Researcher: How does an antibody grip a loop rich in proline and valine, whose side chains offer no hydrogen bonds, with charged residues on either side? That is the problem on peptidase inhibitor I78 from Brevundimonas.

The target sequence, possibly one domain of the protein, is: MNPTADLCRAGEMQWLVGKPKTEIPVPVDVVSRRVTCTTCPVTEDYSPTRLNIFFNEQTSVVEQVRCG

The starting Fv is: VH: QVQLVQSGAEVKKPGSSVKVSCKASGGSFSRQVYHWVRQAPGQGLEWMGEIYPVLGEIDYNQRFKGRVTITADESTSTAYMELSSLRSEDTAVYYCARPPSSVASAKNTIWGQGTLVTVSS VL: DIVMTQTPLSLSVTPGQPASISCRSSQSLLHSDGKTYLHWYLQKPGQSPQLLIYEVSNRASGVPDRFSGSGSGTDFTLKISRVEAEDVGVYYCMQVSNKTLTFGQGTKLEIK

Predicted complex (target, then binder):
């Protein structure tokens, strides 16, 4: 496996950065997605196929989209 | 203003197939999730599956796996649901929808008008 | 698969009186992100379903505050504090988990 592979397709989801959290789509595959605030507690496990979408709790704006 | 406009009612014979279309207007079609839900006369709602065009992801209700095919055409902003090997039990109104997510608001939640498919001999 | 069970399946209410609808899931709906993807829809006669409550307790835009949702884990409740004539229709709970989306059977609300 190529360690730089984007297994959660985060690259195709970067358009979310700067959008309100209300624009975040959540498909039925909820376990492969994690939507939470930038300062909220998350599990410490790493999953290369899980899409993480982090929004700022105060502004409600998406700040980061990454695999993990 | 986003709208979902579905194709018109159809009458089908058992054993045939139907393909219902759902045209989205006013937005980034591929960036949204589209669901298909049906409702037999006098019955409850039944989820059939979804498509997320930007990622090419498709998920089906296992009750329909093998008979349902969900596709999307980004150039026309249209989602499709095809149900094969039709039976009389498949008579229902078929809806496409952009239902809410964990952070969705009502403004991102819309349903098409529904498409009546009647399966009769 | 997760089974969603609504009770009652039919409810006849005098206008101005409260109504309560229960929805139970066959397994916990709490996800690892701390959220519960349990939603409530109303389908008025002759209409497409419309969202009332999302993520257990959040009212959708334009939904009157006489509607409220609560619950956790496997047990969820929709309450209408004072039923009005416009509230007639079929109420559905719905869950999203593990690549599946499941509706409850529906609860038909009628005015007595």
């Amino acid at each position: 496996m190529n360690p730089t592979a984007d297994l959660c397709r985060a690259g195709e989801m970067q358009w979310l950065v700067g959008k309100p959290k209300t624009e975040i789509p959540v498909p039925v595959d909820v376990v492969s997605r994690r939507v939470t605030c930038t300062t909220c507690p998350v599990t410490e496990d790493y999953s290369p196929t899980r899409l993480n979408i982090f929004f700022n709790e105060q502004t409600s704006v998406v700040e980061q989209v990454r695999c993990g | 203003q986003v709208q979902l406009v579905q194709s018109g009612a159809e009458v089908k014979k058992p054993g045939s197939s139907v393909k219902v279309s759902c045209k989205a207007s006013g937005g980034s079609f591929s960036r949204q999730v589209y669901h298909w839900v049906r409702q037999a006369p006098g019955q409850g709602l039944e989820w059939m599956g979804e498509i997320y065009p930007v990622l090419g992801e498709i998920d089906y209700n296992q009750r329909f796996k093998g008979r349902v095919t969900i596709t999307a055409d980004e150039s026309t902003s249209t989602a499709y649901m095809e149900l094969s090997s039709l039976r009389s039990e498949d008579t229902a109104v078929y809806y496409c929808a952009r239902p809410p997510s964990s952070v969705a608001s009502a403004k991102n939640t819309i349903w098409g008008q529904g498409t009546l498919v009647t399966v009769s001999s | 698969d997760i089974v969603m069970t609504q009770t009652p399946l039919s409810l006849s209410v005098t206008p101005g009186q409260p109504a309560s609808i229960s929805c139970r899931s066959s397994q916990s709906l709490l996800h690892s992100d701390g959220k519960t993807y349990l939603h409530w829809y109303l389908q008025k006669p002759g209409q497409s379903p419309q969202l009332l409550i999302y993520e257990v307790s959040n009212r959708a835009s334009g939904v009157p505050d006489r509607f409220s949702g609560s619950g956790s884990g496997t047990d969820f409740t929709l309450k209408i504090s004072r039923v009005e004539a416009e509230d007639v229709g079929v109420y559905y709970c719905m869950q999203v988990s593990n690549k599946t989306l499941t509706f409850g059977q529906g609860t038909k609300l009628e005015i007595k």

Modeller: It can bury the nonpolar side chains and hydrogen-bond to the backbone. Every structure and binding verdict here is computed, not measured. Numbering is sequential along each chain, and residues without VH or VL belong to the target. Initially, VH W47, VH E50, VH D59, VL V96 and VL L101 surround target V28. Each candidate is built on the template, the best design so far.

Researcher: Do VH Y52M, VH D59S and VL K99W push affinity up or down?

Modeller: Neither way, by prediction, so the template stays. VH M52 keeps P25 and P27 but loses M13, VH S59 only grazes V28, and backbone hydrogen bonds to V28 and T22 disappear. The contacts don't show what offsets these losses.

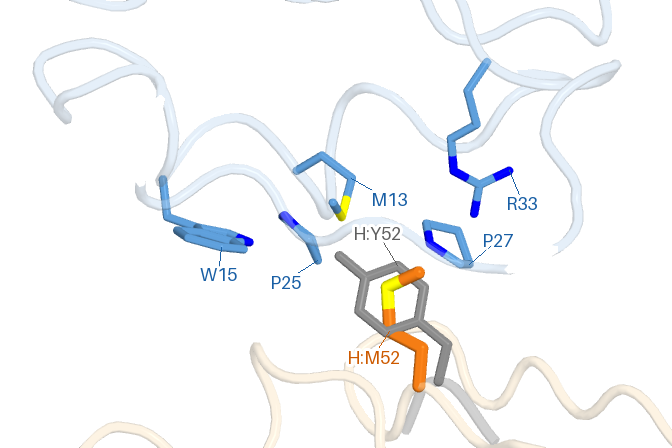
VH Y52M near target M13, P25 and P27, with the old side chain gray, the new orange and target residues blue. Throughout, dashed lines are the polar contacts of just the one model drawn; a bond that most other predictions lack is treated as absent in the text.

Researcher: Which direction does binding move with VH E50R, VH L55M and VH A104S?

Modeller: Downward, in the prediction, with no reliable pose. In the template, VH E50 hydrogen-bonds to the V28 backbone and VH L55 lies against R9, E12 and M13. Arginine cannot replace glutamate as an acceptor, which is one possible cause.

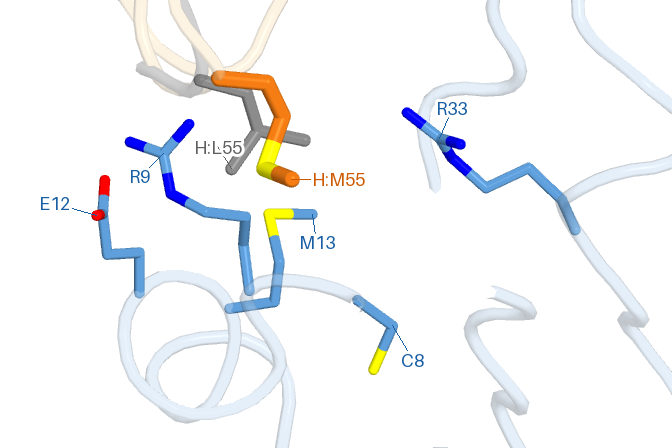
VH L55M, overlaid on the earlier pose, near target R9, E12 and M13.

Researcher: Characterise the outcome of VL V96W with VL K99F.

Modeller: Impaired predicted binding, and an uncertain pose. VL V96 touches V28, while VL K99 pairs backbones with it. Two aromatic rings may overcrowd this enclosed spot.

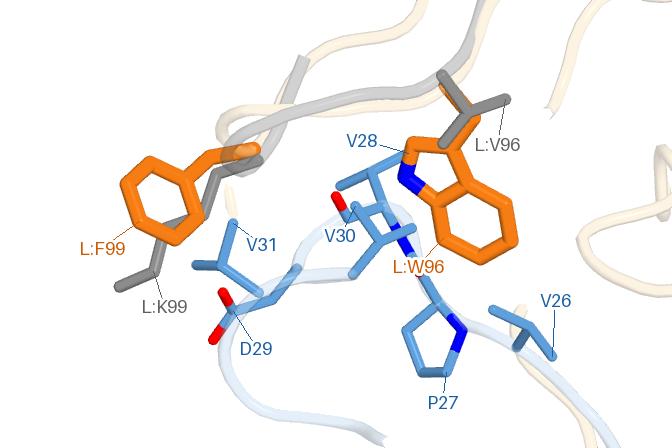
VL V96W and VL K99F, overlaid on the earlier pose, near target V28, D29 and V30.

Researcher: After VL K35N, does the Fv bind more or less avidly?

Modeller: More avidly, the model suggests, and this becomes the template. Asparagine keeps lysine's hydrogen bond to the target V35 backbone. VL D33 now bonds there too and rests against R34, while VL H31 bonds to the V30 backbone. The shorter side chain may let CDR-L1 settle closer.

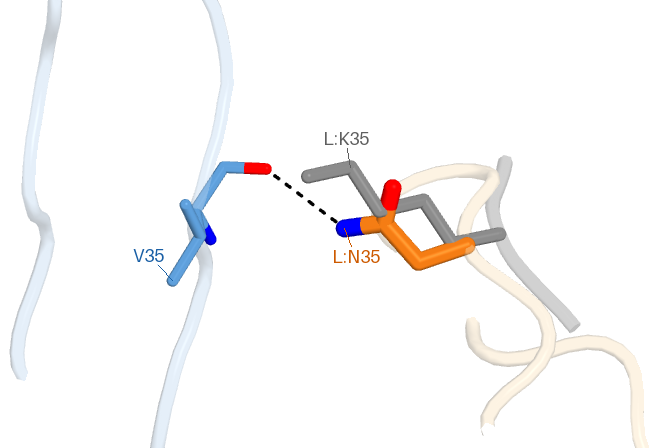
VL K35N beside target V35.

Researcher: Do VH E57Q, VH V103D and VL N98W reduce affinity?

Modeller: Yes, predicted affinity falls sharply, and no dependable pose emerges. Glutamine cannot keep the salt bridge from VH E57 to R33, aspartate replaces a nonpolar contact with K21, and tryptophan adds bulk beside V31. Any could contribute.

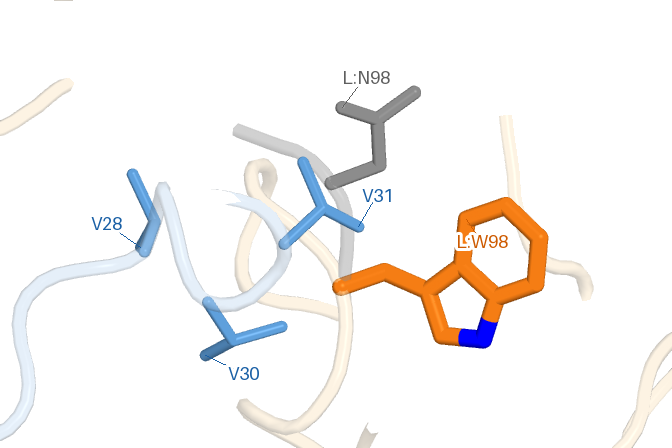
VL N98W, overlaid on the earlier pose, near target V28, V30 and V31.

Researcher: In your opinion, do VH S102F and VH K107S push affinity up or down?

Modeller: Far up, as modelled, and both carry forward. Where serine only skims the target, VH F102 nestles against K21, I24, V35 and F55 and pairs backbones with I24. VH S101 gains a bond to the T22 backbone, though like charges approach: VH R31 nears K19 and VH E57 nears D29. Burying the ring plausibly helps, but VH S107, despite making no steady contact, might reshape the loop.

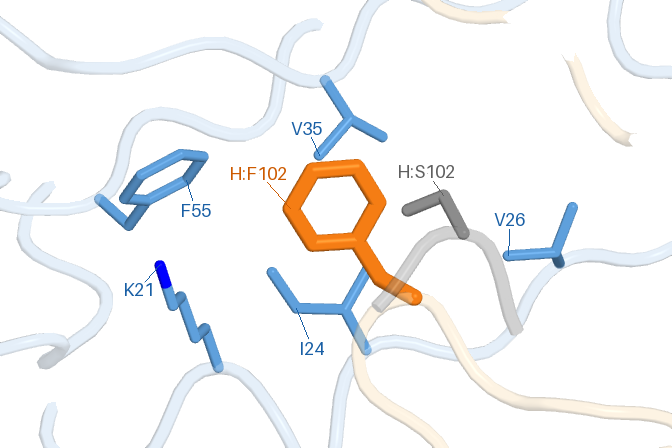
VH S102F among target K21, I24, V35 and F55.

Researcher: Where does binding move with VH R31E, VH F102L and VL N35S?

Modeller: Steeply downward, by prediction. VH E31 still touches W15, but VH L102 trades the ring's contacts and the I24 bond for V26 alone. VL S35 releases target V35, and bonds to T22 and V30 go. New contacts with E23 and V30 apparently cannot compensate.

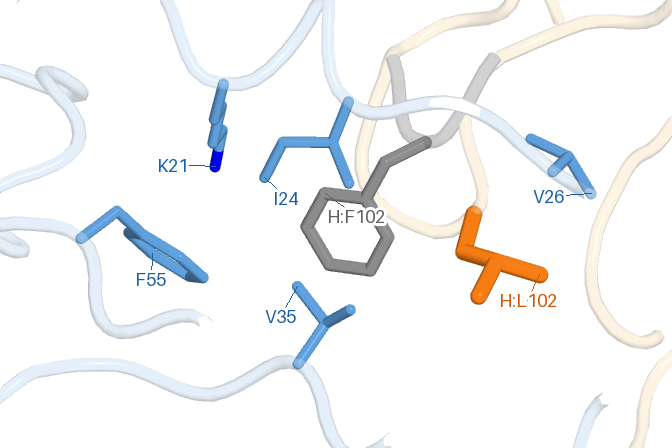
VH F102L near target I24, V26, V35 and F55.

Researcher: Describe the outcome of VL K99T with VL T100I.

Modeller: Greatly impaired binding is predicted. Yet VL T99 keeps the V28 backbone bond and the D29 contact, and VL I100, like the threonine, hardly reaches V28. The contacts don't explain this drop.

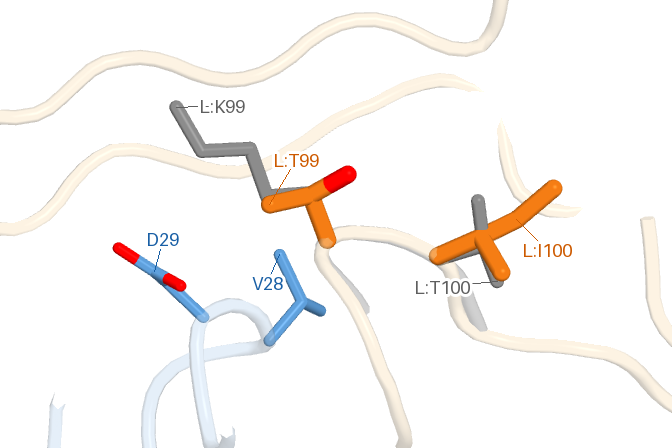
VL K99T and VL T100I beside target V28 and D29.

Researcher: After VH Y52F, VH F102S and VH V103A, is binding more or less avid?

Modeller: Apparently neither; computed binding is about level, and the template stands. VH F52 keeps tyrosine's contacts, while VH A103 loses K21. VH S102 gives up most of the ring's packing but pairs backbones with both T22 and I24, so phenylalanine seems dispensable in this combination.

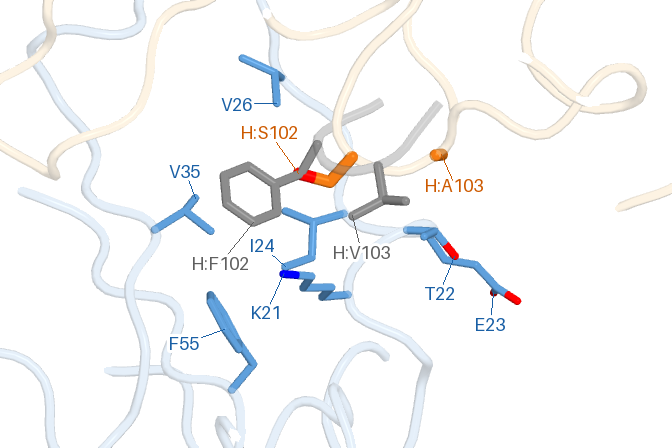
VH F102S and VH V103A near target K21, T22 and I24.

Researcher: Do VH R31K, VH F102W and VL Y37F lower affinity?

Modeller: Yes, modelled affinity drops greatly. VH K31 keeps W15, and VL F37 keeps V26 and V30. However, VH W102 loses K21 and F55, and VL N35 loses its backbone bond. Tryptophan may fit poorly, though its effect isn't isolated.

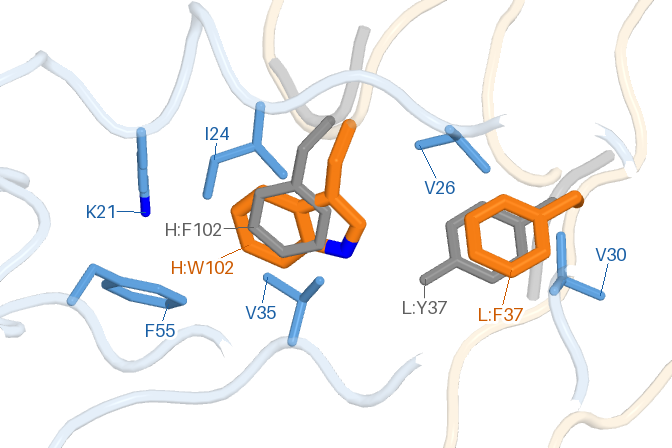
VH F102W and VL Y37F near target I24, V26, V30 and V35.

Researcher: Would you say VH R31V and VL Y37I send affinity up or down?

Modeller: Far down, by prediction, without a trustworthy pose. In the template, VH R31 lies against W15 and VL Y37 covers V26 and V30. Shorter, branched side chains may fail to reach them.

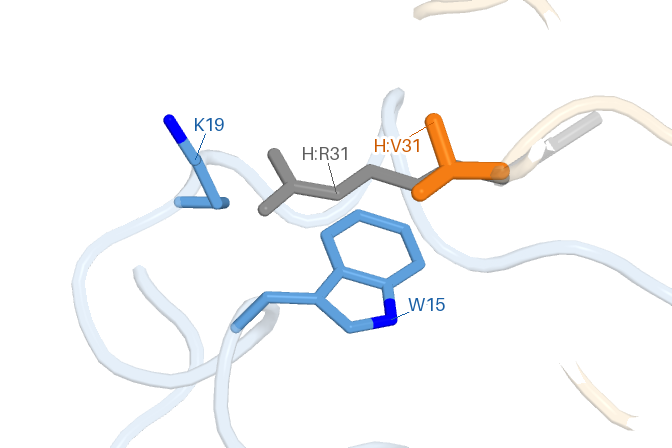
VH R31V, overlaid on the earlier pose, near target W15 and K19.

Researcher: Which way does binding go with VL H31M and VL Y37M?

Modeller: Downward, in the model. VL M31 lacks histidine's bonds to the V30 and R33 backbones, and VL M37 scarcely meets V26 and V30. VL D33 and VL N35 also release target V35, suggesting that CDR-L1's contacts depend on one another.

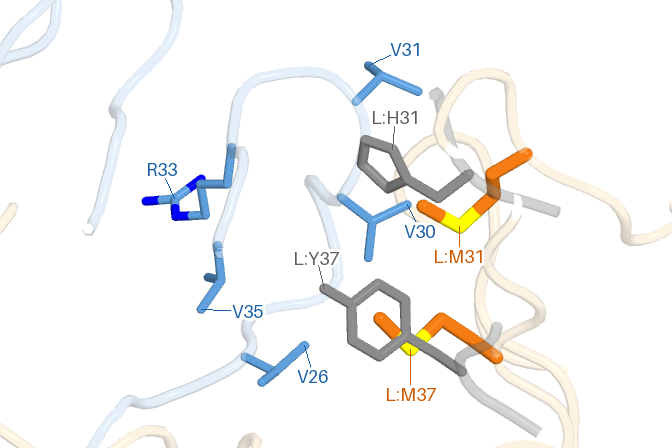
VL H31M and VL Y37M near target V26, V30, R33 and V35.

Researcher: Characterise binding after VH Y52L, VH S101N and VH V103A.

Modeller: Improved, by prediction, and all three enter the template. VH N101 keeps the T22 backbone bond and adds packing against I24, while VL K99 gains a salt bridge with D29. These gains may outweigh the reduced reach of VH L52, which retains only P25, and VH A103, which retains only K21.

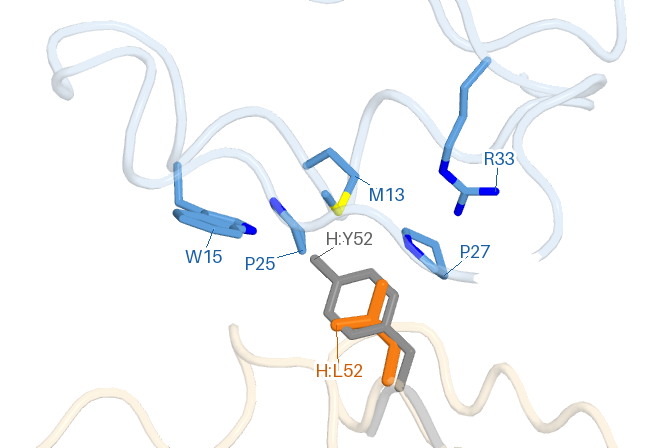
VH Y52L near target M13, P25 and P27.

Researcher: With VH R31Y, VH L52K and VH V54I, does the Fv bind more or less avidly?

Modeller: Much less avidly, the prediction says, and the pose is unresolved. Lysine brings a charge to where leucine meets nonpolar P25, and tyrosine may disturb the W15 contact, but neither explanation is certain.

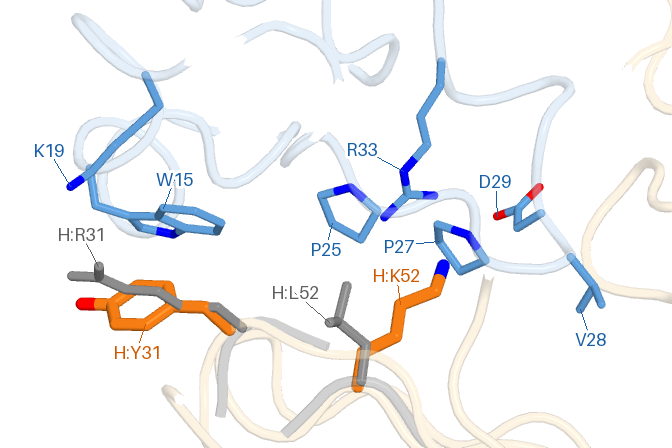
VH R31Y and VH L52K, overlaid on the earlier pose, near target W15, K19 and P25.

Researcher: Do VH L52D and VH A103M reduce affinity?

Modeller: Yes, it is expected to decrease. VH M103 still touches K21, but VH D52 leaves P25, and VH E57 loses its salt bridge with R33. A carboxylate probably suits the proline surface poorly.

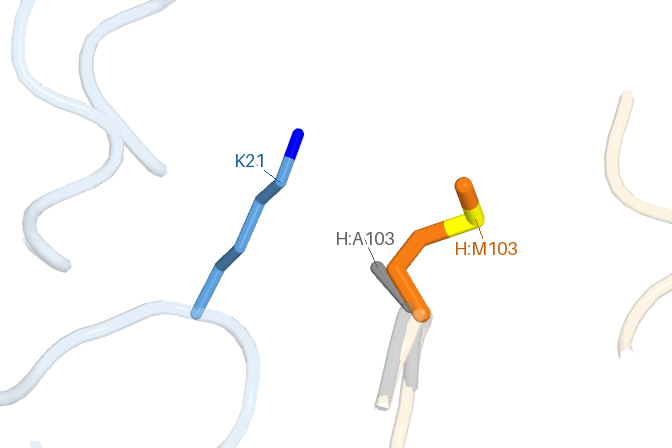
VH A103M beside target K21.

Researcher: Do VH V54L and VL L101F move affinity up or down?

Modeller: Sharply down, as computed. VH L54 now reaches W15 and VL F101 still meets V28, but VH L52 loses P25. Extra bulk may shift the fit, though the contacts hardly explain so large a fall.

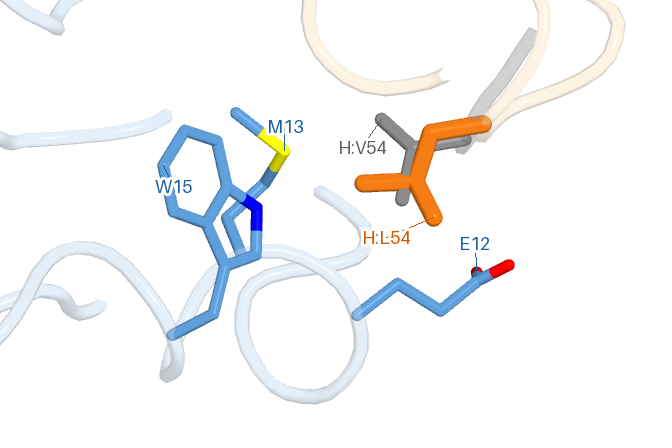
VH V54L near target E12, M13 and W15.

Researcher: Which design is best overall?

Modeller: The one carrying VL K35N and VH Y52L, S101N, F102 from S102F, V103A and K107S. Its interface is confidently modelled, and its predicted binding far exceeds the start's.

Its sequence is: VH: QVQLVQSGAEVKKPGSSVKVSCKASGGSFSRQVYHWVRQAPGQGLEWMGEILPVLGEIDYNQRFKGRVTITADESTSTAYMELSSLRSEDTAVYYCARPPNFAASASNTIWGQGTLVTVSS VL: DIVMTQTPLSLSVTPGQPASISCRSSQSLLHSDGNTYLHWYLQKPGQSPQLLIYEVSNRASGVPDRFSGSGSGTDFTLKISRVEAEDVGVYYCMQVSNKTLTFGQGTKLEIK

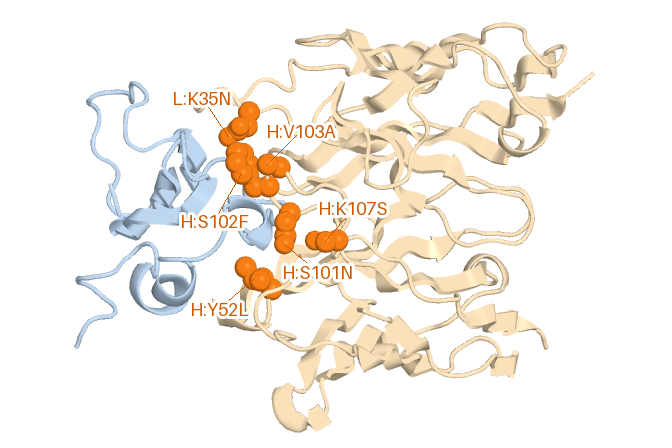
The final complex, with the target pale blue, the binder pale orange and side chains that differ from the start as orange spheres.

Researcher: What does this target want from a binder?

Modeller: The predictions favor snug nonpolar packing edged with hydrogen bonds to the target backbone. Around V28, they favor keeping aromatic VH W47, the acceptor VH E50, and aliphatic VL V96 and VL L101. Opposite charges pair nearby, VH E57 with R33 and VL K99 with D29. Small polar VL D33 and VL N35 hold the V35 backbone, while aromatic VL Y37 covers V26 and V30.

In CDR-H3, they favor polar VH N101 at T22 and VH F102 against I24, V35 and F55, alongside VH S107, although backbone-bonded VH S102 holds level in one combination. VH position 52 suits an uncharged, hydrophobic side chain against P25.

Candidates fare worse when they put charge there, enlarge VL V96 or VL L101, or replace VH R31 or VL Y37. Those replacements always come with others, so they mark likely risks rather than isolated causes.